# Reading an antibody interface with an endolysin, step by step

The starting design is an antibody Fv, with heavy and light chains, set against an endolysin glycoside hydrolase. Every structure and outcome here is computed, and none is measured in an assay.

Target: MIDIKKYLSALNIDSSWESILKKYLLAYNITKEKDIKMFLAQTSHESLSYKRLEESFKYRPEVLIKVFPKYFKTLEDAKDILSRGDEALANRVYGGRLGNNFDEGYKYRGRGIIQLTGKSNYIYYGKLLNIDLVNNPDWLLERNVAVNVACCYWINRGLLGIDDIRKATKKINGGYNGLEDRIKRYKKIENL

Starting design: VH: QVHLVQSGAEVKEPGSSVTVSCKASGGDFDTMAISWVRQAPGQGLEWMGGIDRLINMVTSAQRFQGRVTFTADESTTTVYMDLSSLRSDDTAVYYCARVSREPLPSGIAITPNGLDSWGQGTLVTVSS VL: EIVMTQSPATLSLSSGERATLSCRASRSVGRELAWYQQKPGQAPRLLIYDLDFLATGFSARFAGSGSGTEFTLTISSLQSEDSAIYYCQQYHDGSAWTFGQGTKVEIK

Backbone model:
């Protein structure tokens, strides 16, 4: 119903996402212009403008310490875990948390346009949507599933009606991670 | 810091219901998660469930399902625990407690870190 | 569903001794384990979270450790104010958080 083409263009989201987004935004009644703008800005942040549906673990060692200061105190430790590969790093940060066993941090890494992360979240949204995500986590890389889960998440987290980017960010991640980029993206479409 | 202040002690008859209130101050009530934990006299701690305002979820421990309800009133920043069909073994101190949590760098990942602020407790006595 | 079992039930030690409290989970809870201290007539206080992170307001004499099913709280030099009941708690299963039965620590 609402034309989102100009928002996708401004956010550098490929136009092939338009029909999928319109389908699920309508199905979940995310149809007010302010809600569509907030949804697109925030999901664009999480997915690098819908280009990255799977979490990246590629870090320089000094950046890793700054991003995960709780888990990496020394450059030597950061270099060591990075030399062991993506699974080792993901299990270090997410293993034993978010409902994961120690070896499940990589299995339930961030996926989709909202970067759904953690076994508990895969179970919860899988049950809500009757999609066996916990046993098939890579299904979230399919565009229809990615958008369906993101819209379900948006409703479930009570994000409708929020037009304050800081308040929305706190509802999404419990803090202000990535706030500057989220603001930048929102401003690109705020007045269109 | 978050402060949780609970309603006063109650004496109840078997088969009745009780409501314990927990007023929160010093925090962001819109995103707060509150658990309820009870402790019978001389006994350990028993988790009852709670309400998570961040993810809009209410959870009840299986042994209390059908008997316990958790609600919140945003205007008074108060959460409520309602326990029905009371019996003598429901005599306990009932605590509300805030779930501590922190965001992880991945997008929407938020990890709980235990119960870091507790109310003073509310004694509910179920007499015969 | 996840049963948390603490031992011993009571630990009676002299001031300055090292206390070791054990907690076992019936299945892995990863790092999602907390310890609480409760003194008579008081609410519990969060002591350890995320397996081995010390909560604000506690001395570094307290240390947590573990392996997903086997957990230990250590008090390196027992002080009189450490006399309390200590509970472990898993928060791995979001539908059924559970506590251990507690270990009472007392000074001889």
């Amino acid at each position: 119903m609402i034309d989102i083409k100009k928002y996708l263009s401004a956010l550098n989201i490929d136009s092939s996402w338009e029909s999928i987004l319109k389908k699920y935004l309508l199905a979940y009644n995310i149809t007010k212009e302010k809600d569509i703008k907030m949804f697109l800005a925030q999901t664009s942040h999480e997915s690098l403008s819908y280009k990255r549906l799977e979490e990246s673990f590629k870090y320089r060692p000094e950046v890793l310490i700054k991003v995960f200061p709780k888990y990496f105190k020394t450059l030597e430790d950061a270099k060591d875990i990075l030399s062991r590969g993506d699974e080792a790093l993901a299990n270090r940060v997410y293993g034993g948390r978010l409902g994961n066993n120690f070896d499940e941090g990589y299995k339930y890494r961030g996926r989709g346009i909202i970067q759904l992360t953690g076994k508990s979240n895969y179970i919860y949204y899988g049950k809500l949507l009757n999609i066996d995500l916990v046993n098939n986590p890579d299904w979230l890389l399919e565009r229809n599933v990615a958008v369906n889960v993101a819209c379900c998440y948006w409703i479930n987290r009570g994000l409708l009606g929020i037009d304050d980017i800081r308040k929305a960010t706190k509802k999404i991640n419990g803090g202000y991670n990535g706030l500057e980029d989220r603001i930048k993206r929102y401003k690109k479409i705020e007045n269109l | 810091q978050v402060h949780l202040v609970q309603s006063g002690a109650e004496v109840k008859e078997p088969g009745s219901s009780v409501t314990v209130s927990c007023k929160a101050s010093g925090g962001d009530f819109d995103t707060m998660a509150i658990s309820w934990v009870r402790q019978a006299p001389g006994q350990g701690l028993e988790w009852m469930g709670g309400i998570d305002r961040l993810i809009n979820m209410v959870t009840s421990a299986q042994r209390f399902q059908g008997r316990v309800t958790f609600t919140a009133d945003e205007s008074t920043t108060t959460v409520y625990m309602d326990l029905s069909s009371l019996r003598s073994d429901d005599t306990a101190v009932y605590y509300c407690a805030r779930v501590s949590r922190e965001p992880l760098p991945s997008g929407i990942a938020i990890t709980p870190n235990g119960l870091d602020s507790w109310g003073q407790g509310t004694l509910v006595t179920v007499s015969s | 569903e996840i049963v948390m079992t603490q031992s011993p039930a009571t630990l009676s030690l002299s001031s300055g001794e090292r206390a070791t409290l054990s907690c076992r989970a019936s299945r892995s809870v990863g790092r999602e384990l907390a310890w609480y201290q409760q003194k008579p007539g008081q609410a519990p206080r969060l002591l350890i979270y995320d397996l081995d992170f010390l909560a604000t307001g506690f001395s570094a004499r307290f240390a947590g450790s573990g392996s997903g099913t086997e957990f230990t709280l250590t008090i390196s030099s027992l002080q009189s104010e450490d006399s309390a009941i200590y509970y472990c708690q898993q928060y791995h299963d979001g539908s059924a958080w559970t506590f251990g039965q507690g270990t009472k620590v007392e000074i001889k």

Numbering is sequential along each chain. Binder residues are marked heavy or light, and all others belong to the target.

Heavy CDR-H3 makes the broadest contact, reaching target Tyr94, Thr117 and Asn173. CDR-H1 faces Lys167 and Lys170, CDR-H2 meets Arg157 and Lys171, and the light chain covers Lys70 and Gly96 through Gly99. Each step is compared with the baseline, the best design so far.

## Step 1

Would heavy Ser106Pro/Gly107Ser with light His92Met bind less well than the starting design?

Result: No, it is predicted to bind better, and becomes the baseline. Heavy Pro106 trades serine's hydrogen bonds for packing against target Glu55, Gln115 and Thr117. Heavy Ser107 hydrogen-bonds to Glu46 and Arg182, where glycine had little contact. Light Met92 keeps the contact with Gly99. The hydroxyl may be better placed at heavy 107, but the replacements share the credit.

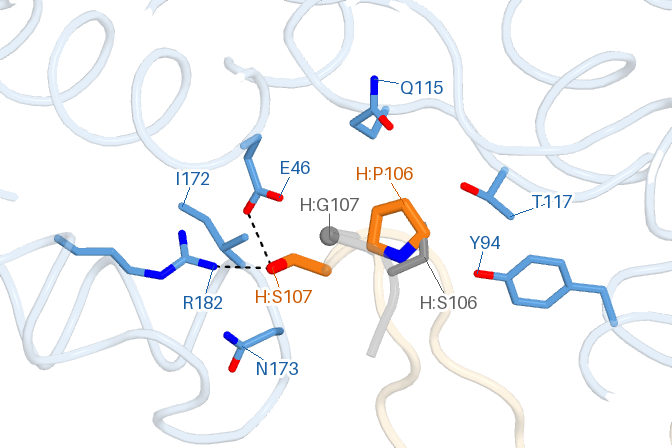
Heavy Ser106Pro/Gly107Ser near target Glu46, Gln115, Thr117 and Arg182, with old side chains gray, new ones orange and target residues blue. Each close-up shows one of several predicted models, with close polar atoms joined by dashes; the description keeps to bonds found in a majority of the models.

## Step 2

What happens to binding with heavy Glu102Tyr/Ser107Gly and light Phe53Met?

Result: Predicted binding deteriorates, so the baseline stays. Heavy Tyr102 rests against target Lys70 and Tyr71 but cannot keep the salt bridge to Lys70. Heavy Gly107 gives up the serine's hydrogen bonds, and light Met53 retains Tyr71 but loses Lys70. Any of these losses could matter.

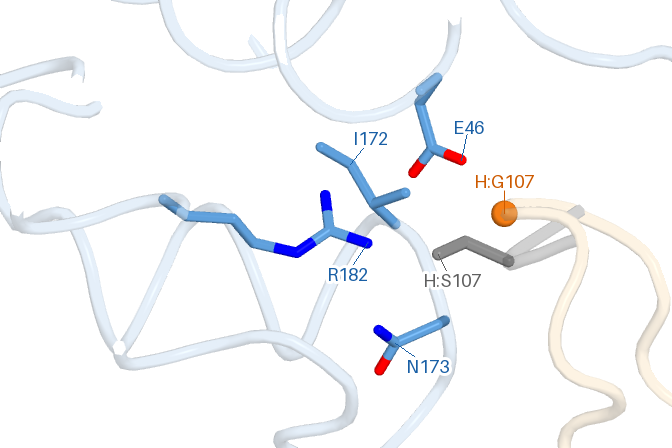
Heavy Ser107Gly near target Glu46, Asn173 and Arg182.

## Step 3

Does binding get worse or better with heavy Ser107Arg?

Result: Much worse, by prediction, and the replacement is dropped. Arginine forms a salt bridge with target Glu55 but abandons Glu46, Arg182 and Asn173. It is probably too long for the spot serine occupies, and the new charge pair does not compensate.

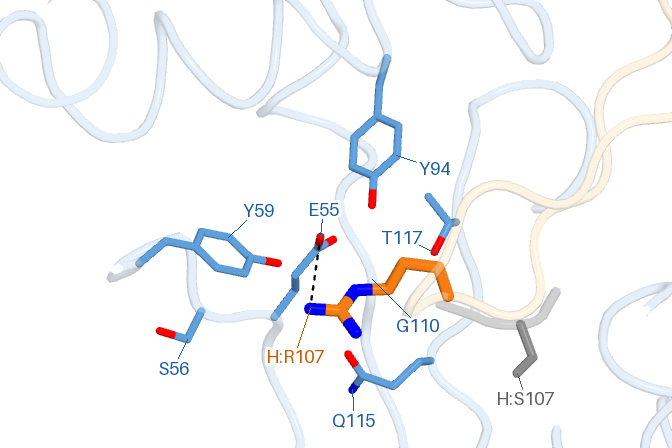
Heavy Ser107Arg near target Glu55, Tyr94 and Gln115.

## Step 4

Tighter or looser binding after light Gly30Ser/Phe53Ile?

Result: Much looser in the model, so neither is kept. Light Ser30 finds no lasting contact, though glycine had little to lose. Light Ile53 loses the ring's packing on target Lys70 and Tyr71, and several CDR-H3 contacts also go. A flat ring may suit this surface better than a short branched side chain, but neither replacement is isolated.

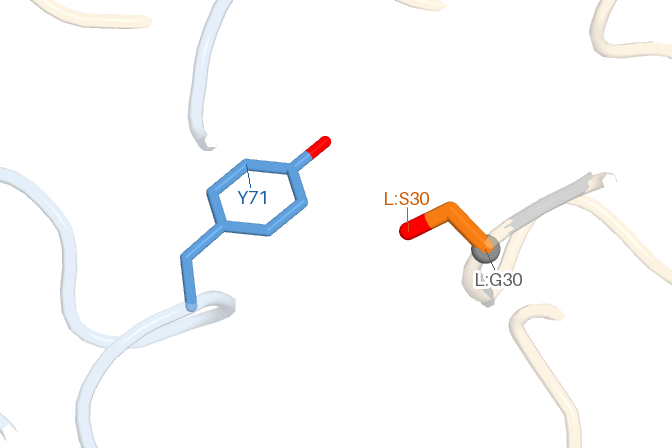
Light Gly30Ser, with the old binder laid onto the new pose and target Tyr71 drawn.

## Step 5

Is light Met92Phe worse at binding than the baseline?

Result: No, they are predicted to be comparable, and methionine stays. The ring keeps target Gly99 and adds Asn100, while light Arg31 loses packing on Gly96 and Arg97. The gains and losses may cancel.

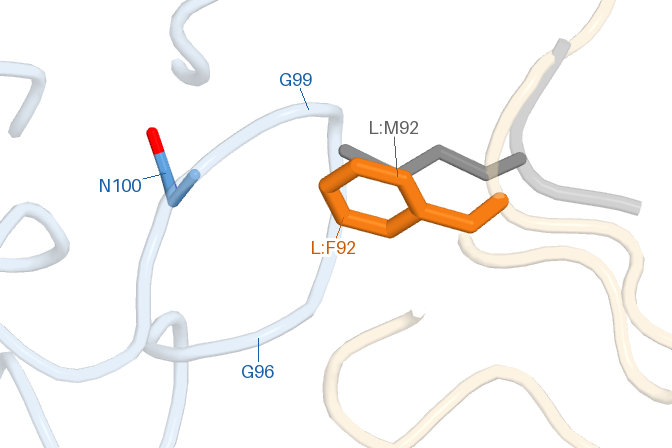
Light Met92Phe beside target Gly96, Gly99 and Asn100.

## Step 6

Would heavy Leu104Pro with light Tyr49Arg bind less well than the baseline?

Result: Yes, far less well by prediction, and both are discarded. Heavy Leu104 lies against target Tyr71 and Tyr94, whereas proline holds no stable contact. Light Arg49, in the framework, brings positive charge near Lys70, which tyrosine only grazes. Lost hydrophobic packing and charge repulsion are both plausible causes.

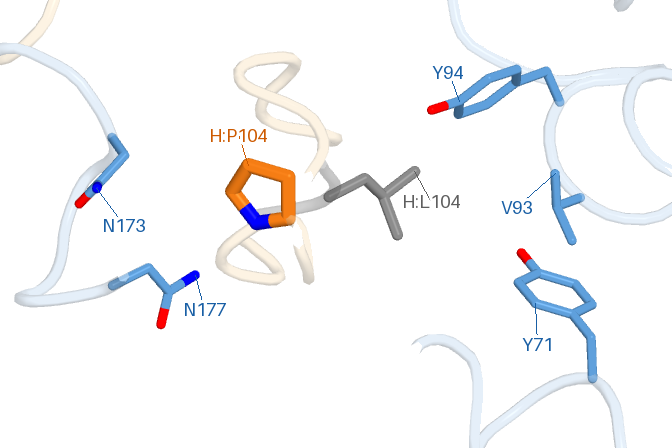
Heavy Leu104Pro near target Tyr71, Val93 and Tyr94.

## Step 7

What happens to binding when the binder carries heavy Asp30Trp?

Result: Predicted binding improves, giving a new baseline. The aspartate, salt-bridged to target Lys167 at the start, makes little contact in the previous baseline. Tryptophan spreads across Ile162, Lys167, Lys170 and Lys171, and heavy Leu54 gains a backbone hydrogen bond to Arg157. Lysines have long hydrocarbon stems, which probably explains why a broad ring suits this positive patch.

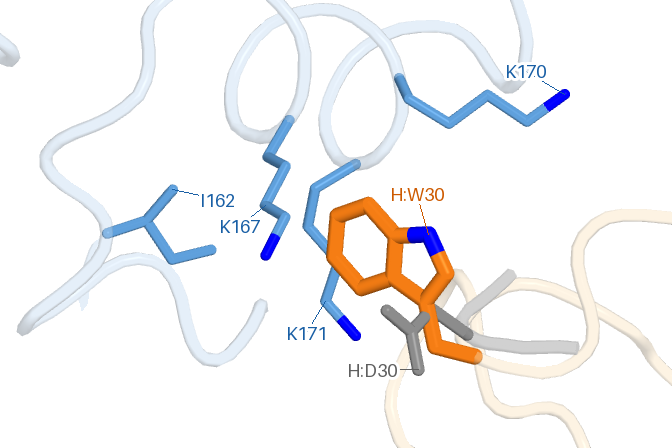
Heavy Asp30Trp beside target Ile162, Lys167, Lys170 and Lys171.

## Step 8

Does binding get worse or better with light Arg31Tyr?

Result: Most likely neither, the model says, so arginine stays. Tyrosine removes a like charge near target Arg97, adds packing on Gly95 and keeps the backbone hydrogen bond with Gly96. Light Phe53, however, loses Tyr71. The preserved backbone bond may matter more here than the side chain.

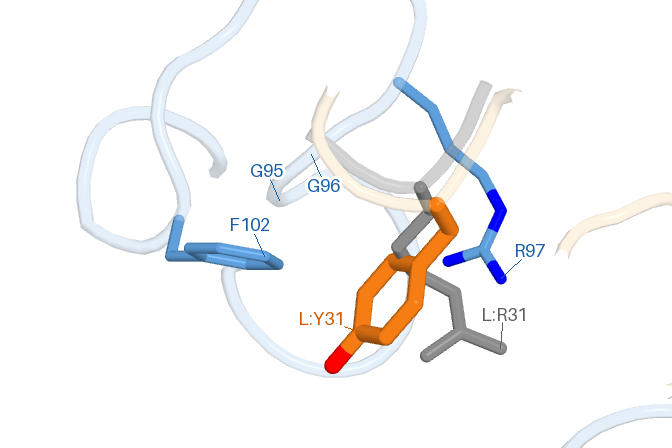
Light Arg31Tyr beside target Gly95, Gly96, Arg97 and Phe102.

## Step 9

Tighter or looser after heavy Trp30Asp/Ala109Gly with light Gly30Asn?

Result: The prediction is much looser, and the baseline holds. Heavy Asp30 surrenders the tryptophan's packing, and heavy Gly109 loosens contact with target Thr117. Light Asn30 gains packing on Gly96 and Phe102 and a hydrogen bond to the Asn100 backbone, without rescuing the design. Given step 7, losing tryptophan probably contributes.

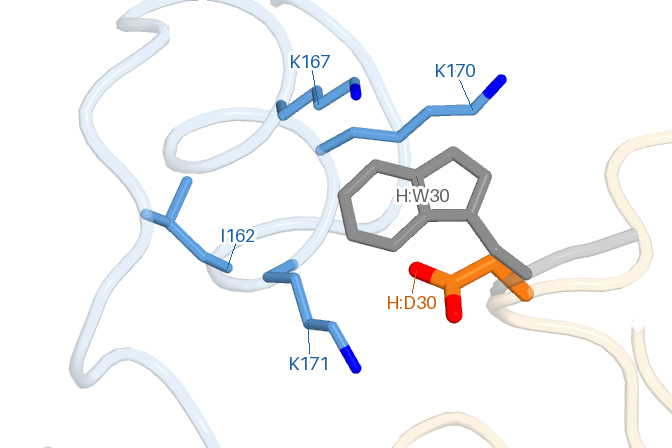
Heavy Trp30Asp near target Ile162, Lys167, Lys170 and Lys171.

## Step 10

Is heavy Leu54Ser/Ile110Val worse at binding than the baseline?

Result: Yes, far worse as computed, so neither is retained. Heavy Ser54 loses leucine's packing on target Lys171 and Gly174 and its backbone hydrogen bond to Arg157. Heavy Val110 still meets Asn173, as isoleucine does. That makes the leucine the likelier loss, though it is not tested alone.

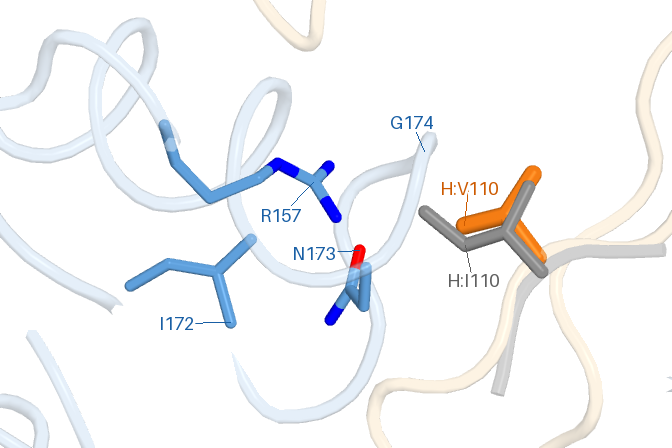
Heavy Ile110Val near target Arg157, Asn173 and Gly174.

## Step 11

Would heavy Ile55Leu/Pro103Ile bind less well than the baseline?

Result: No, it is expected to bind better, and both are carried forward. Heavy Leu55 keeps the packing on target Arg157, while heavy Ile103 extends from Asn173 to Gly174. Elsewhere, the heavy Ile108 backbone gains a hydrogen bond to Asn121, and light Glu32 gains one to the Gly99 backbone. Removing proline may let the loop settle, but either replacement could be responsible.

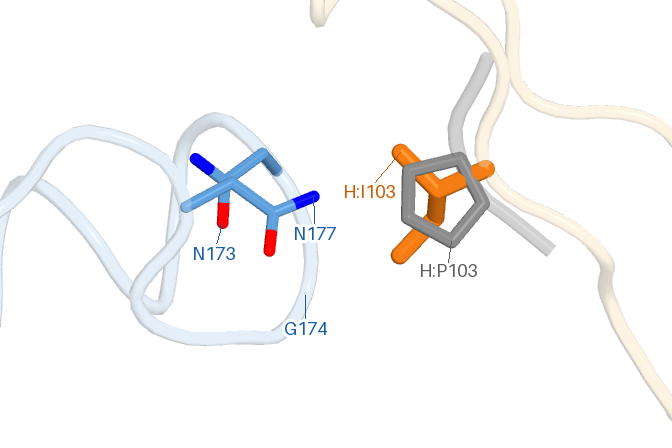
Heavy Pro103Ile beside target Asn173, Gly174 and Asn177.

## Step 12

What happens to binding with heavy Ile103Lys?

Result: Predicted binding stays level, and isoleucine remains. Lysine only brushes the target loop from Asn173 to Asn177, while heavy Pro106 gains packing on Tyr94. This suggests that isoleucine's own contacts are not essential.

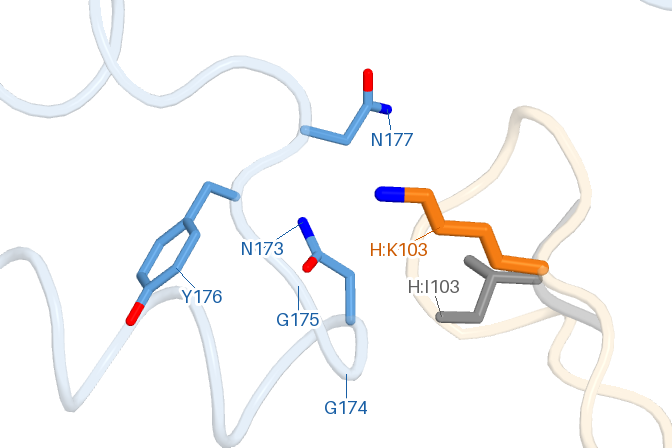
Heavy Ile103Lys near target Asn173, Gly174, Tyr176 and Asn177.

## Step 13

Does binding get worse or better with heavy Ser107His/Ile110Leu and light Gly30Leu?

Result: Much worse, according to the model, so all are dropped. Heavy His107 leaves target Glu46 and Arg182 for Glu55, echoing the arginine in step 3. Heavy Leu110 makes as little contact as isoleucine, and light Leu30 adds packing on Gly96, Asn101 and Phe102. Losing the serine is a likely cause, though the others may contribute.

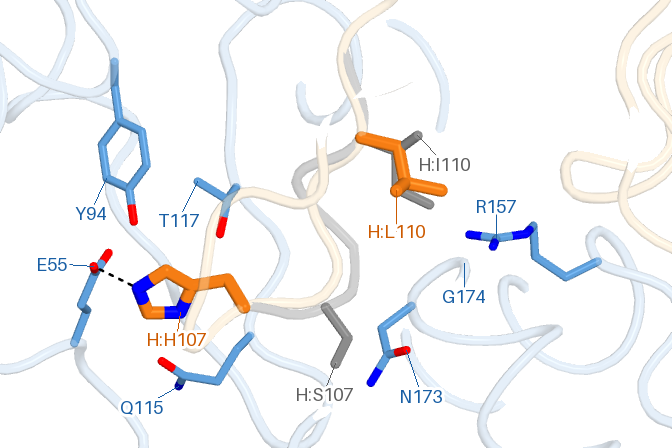
Heavy Ser107His/Ile110Leu near target Glu55, Arg157 and Asn173.

## Step 14

Tighter or looser after heavy Glu102Asp/Leu104Phe/Pro105Leu?

Result: Neither, really, in the prediction, and the baseline stands. Heavy Asp102 keeps the salt bridge to target Lys70 but loses the hydrogen bond to Tyr71. Heavy Phe104 retains Tyr71 and Tyr94, trading Phe68 for Val93 and Leu98. Heavy Leu105 loses proline's packing on Val67 and Phe68 and its backbone bond to Tyr94. The ring may offset these losses.

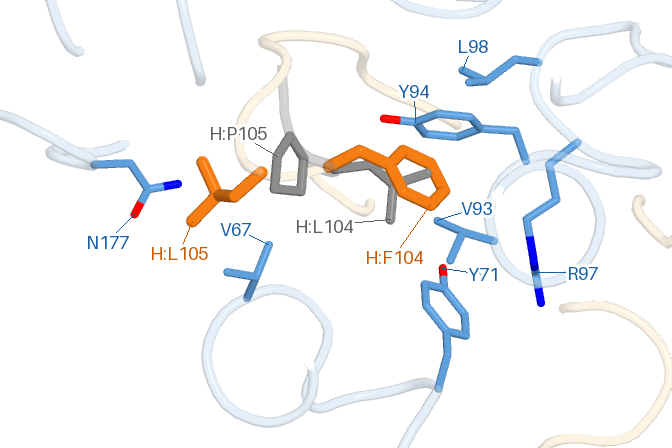
Heavy Leu104Phe/Pro105Leu near target Val67, Tyr71, Val93, Tyr94 and Leu98.

## What this target wants

The best design comes from step 11 and carries heavy Asp30Trp/Ile55Leu/Pro103Ile/Ser106Pro/Gly107Ser and light His92Met. It is predicted to bind far better than the start, with a confidently modelled interface.

Final design: VH: QVHLVQSGAEVKEPGSSVTVSCKASGGDFWTMAISWVRQAPGQGLEWMGGIDRLLNMVTSAQRFQGRVTFTADESTTTVYMDLSSLRSDDTAVYYCARVSREILPPSIAITPNGLDSWGQGTLVTVSS VL: EIVMTQSPATLSLSSGERATLSCRASRSVGRELAWYQQKPGQAPRLLIYDLDFLATGFSARFAGSGSGTEFTLTISSLQSEDSAIYYCQQYMDGSAWTFGQGTKVEIK

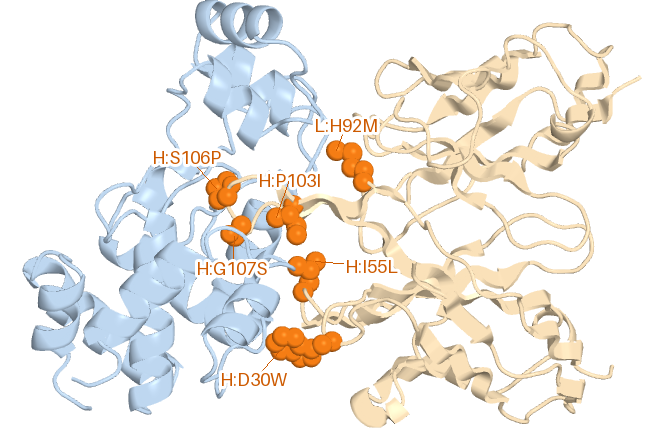
The final complex, with the target pale blue, the binder pale orange and side chains differing from the start as orange spheres.

The clearest preferences in the predictions are a small hydroxyl at heavy 107, bonding to target Glu46 and Arg182, and a broad aromatic ring at heavy 30, lying across the lysine patch. Evidence from combined replacements also favors a sizeable hydrophobic side chain at heavy 104 against Tyr71 and Tyr94, leucine at heavy 54 against Lys171, and an acid at heavy 102 and a ring at light 53 beside Lys70. Heavy 103, light 31 and light 92 tolerate the alternatives tried against a baseline without further change.

The predictions argue against bulk at heavy 107 and, less directly, against proline at heavy 104 or positive charge near Lys70. Every variant replacing light Gly30 also fares far worse, though always alongside other replacements. Throughout, they favor keeping the established contacts over trading them for a new salt bridge or extra packing elsewhere.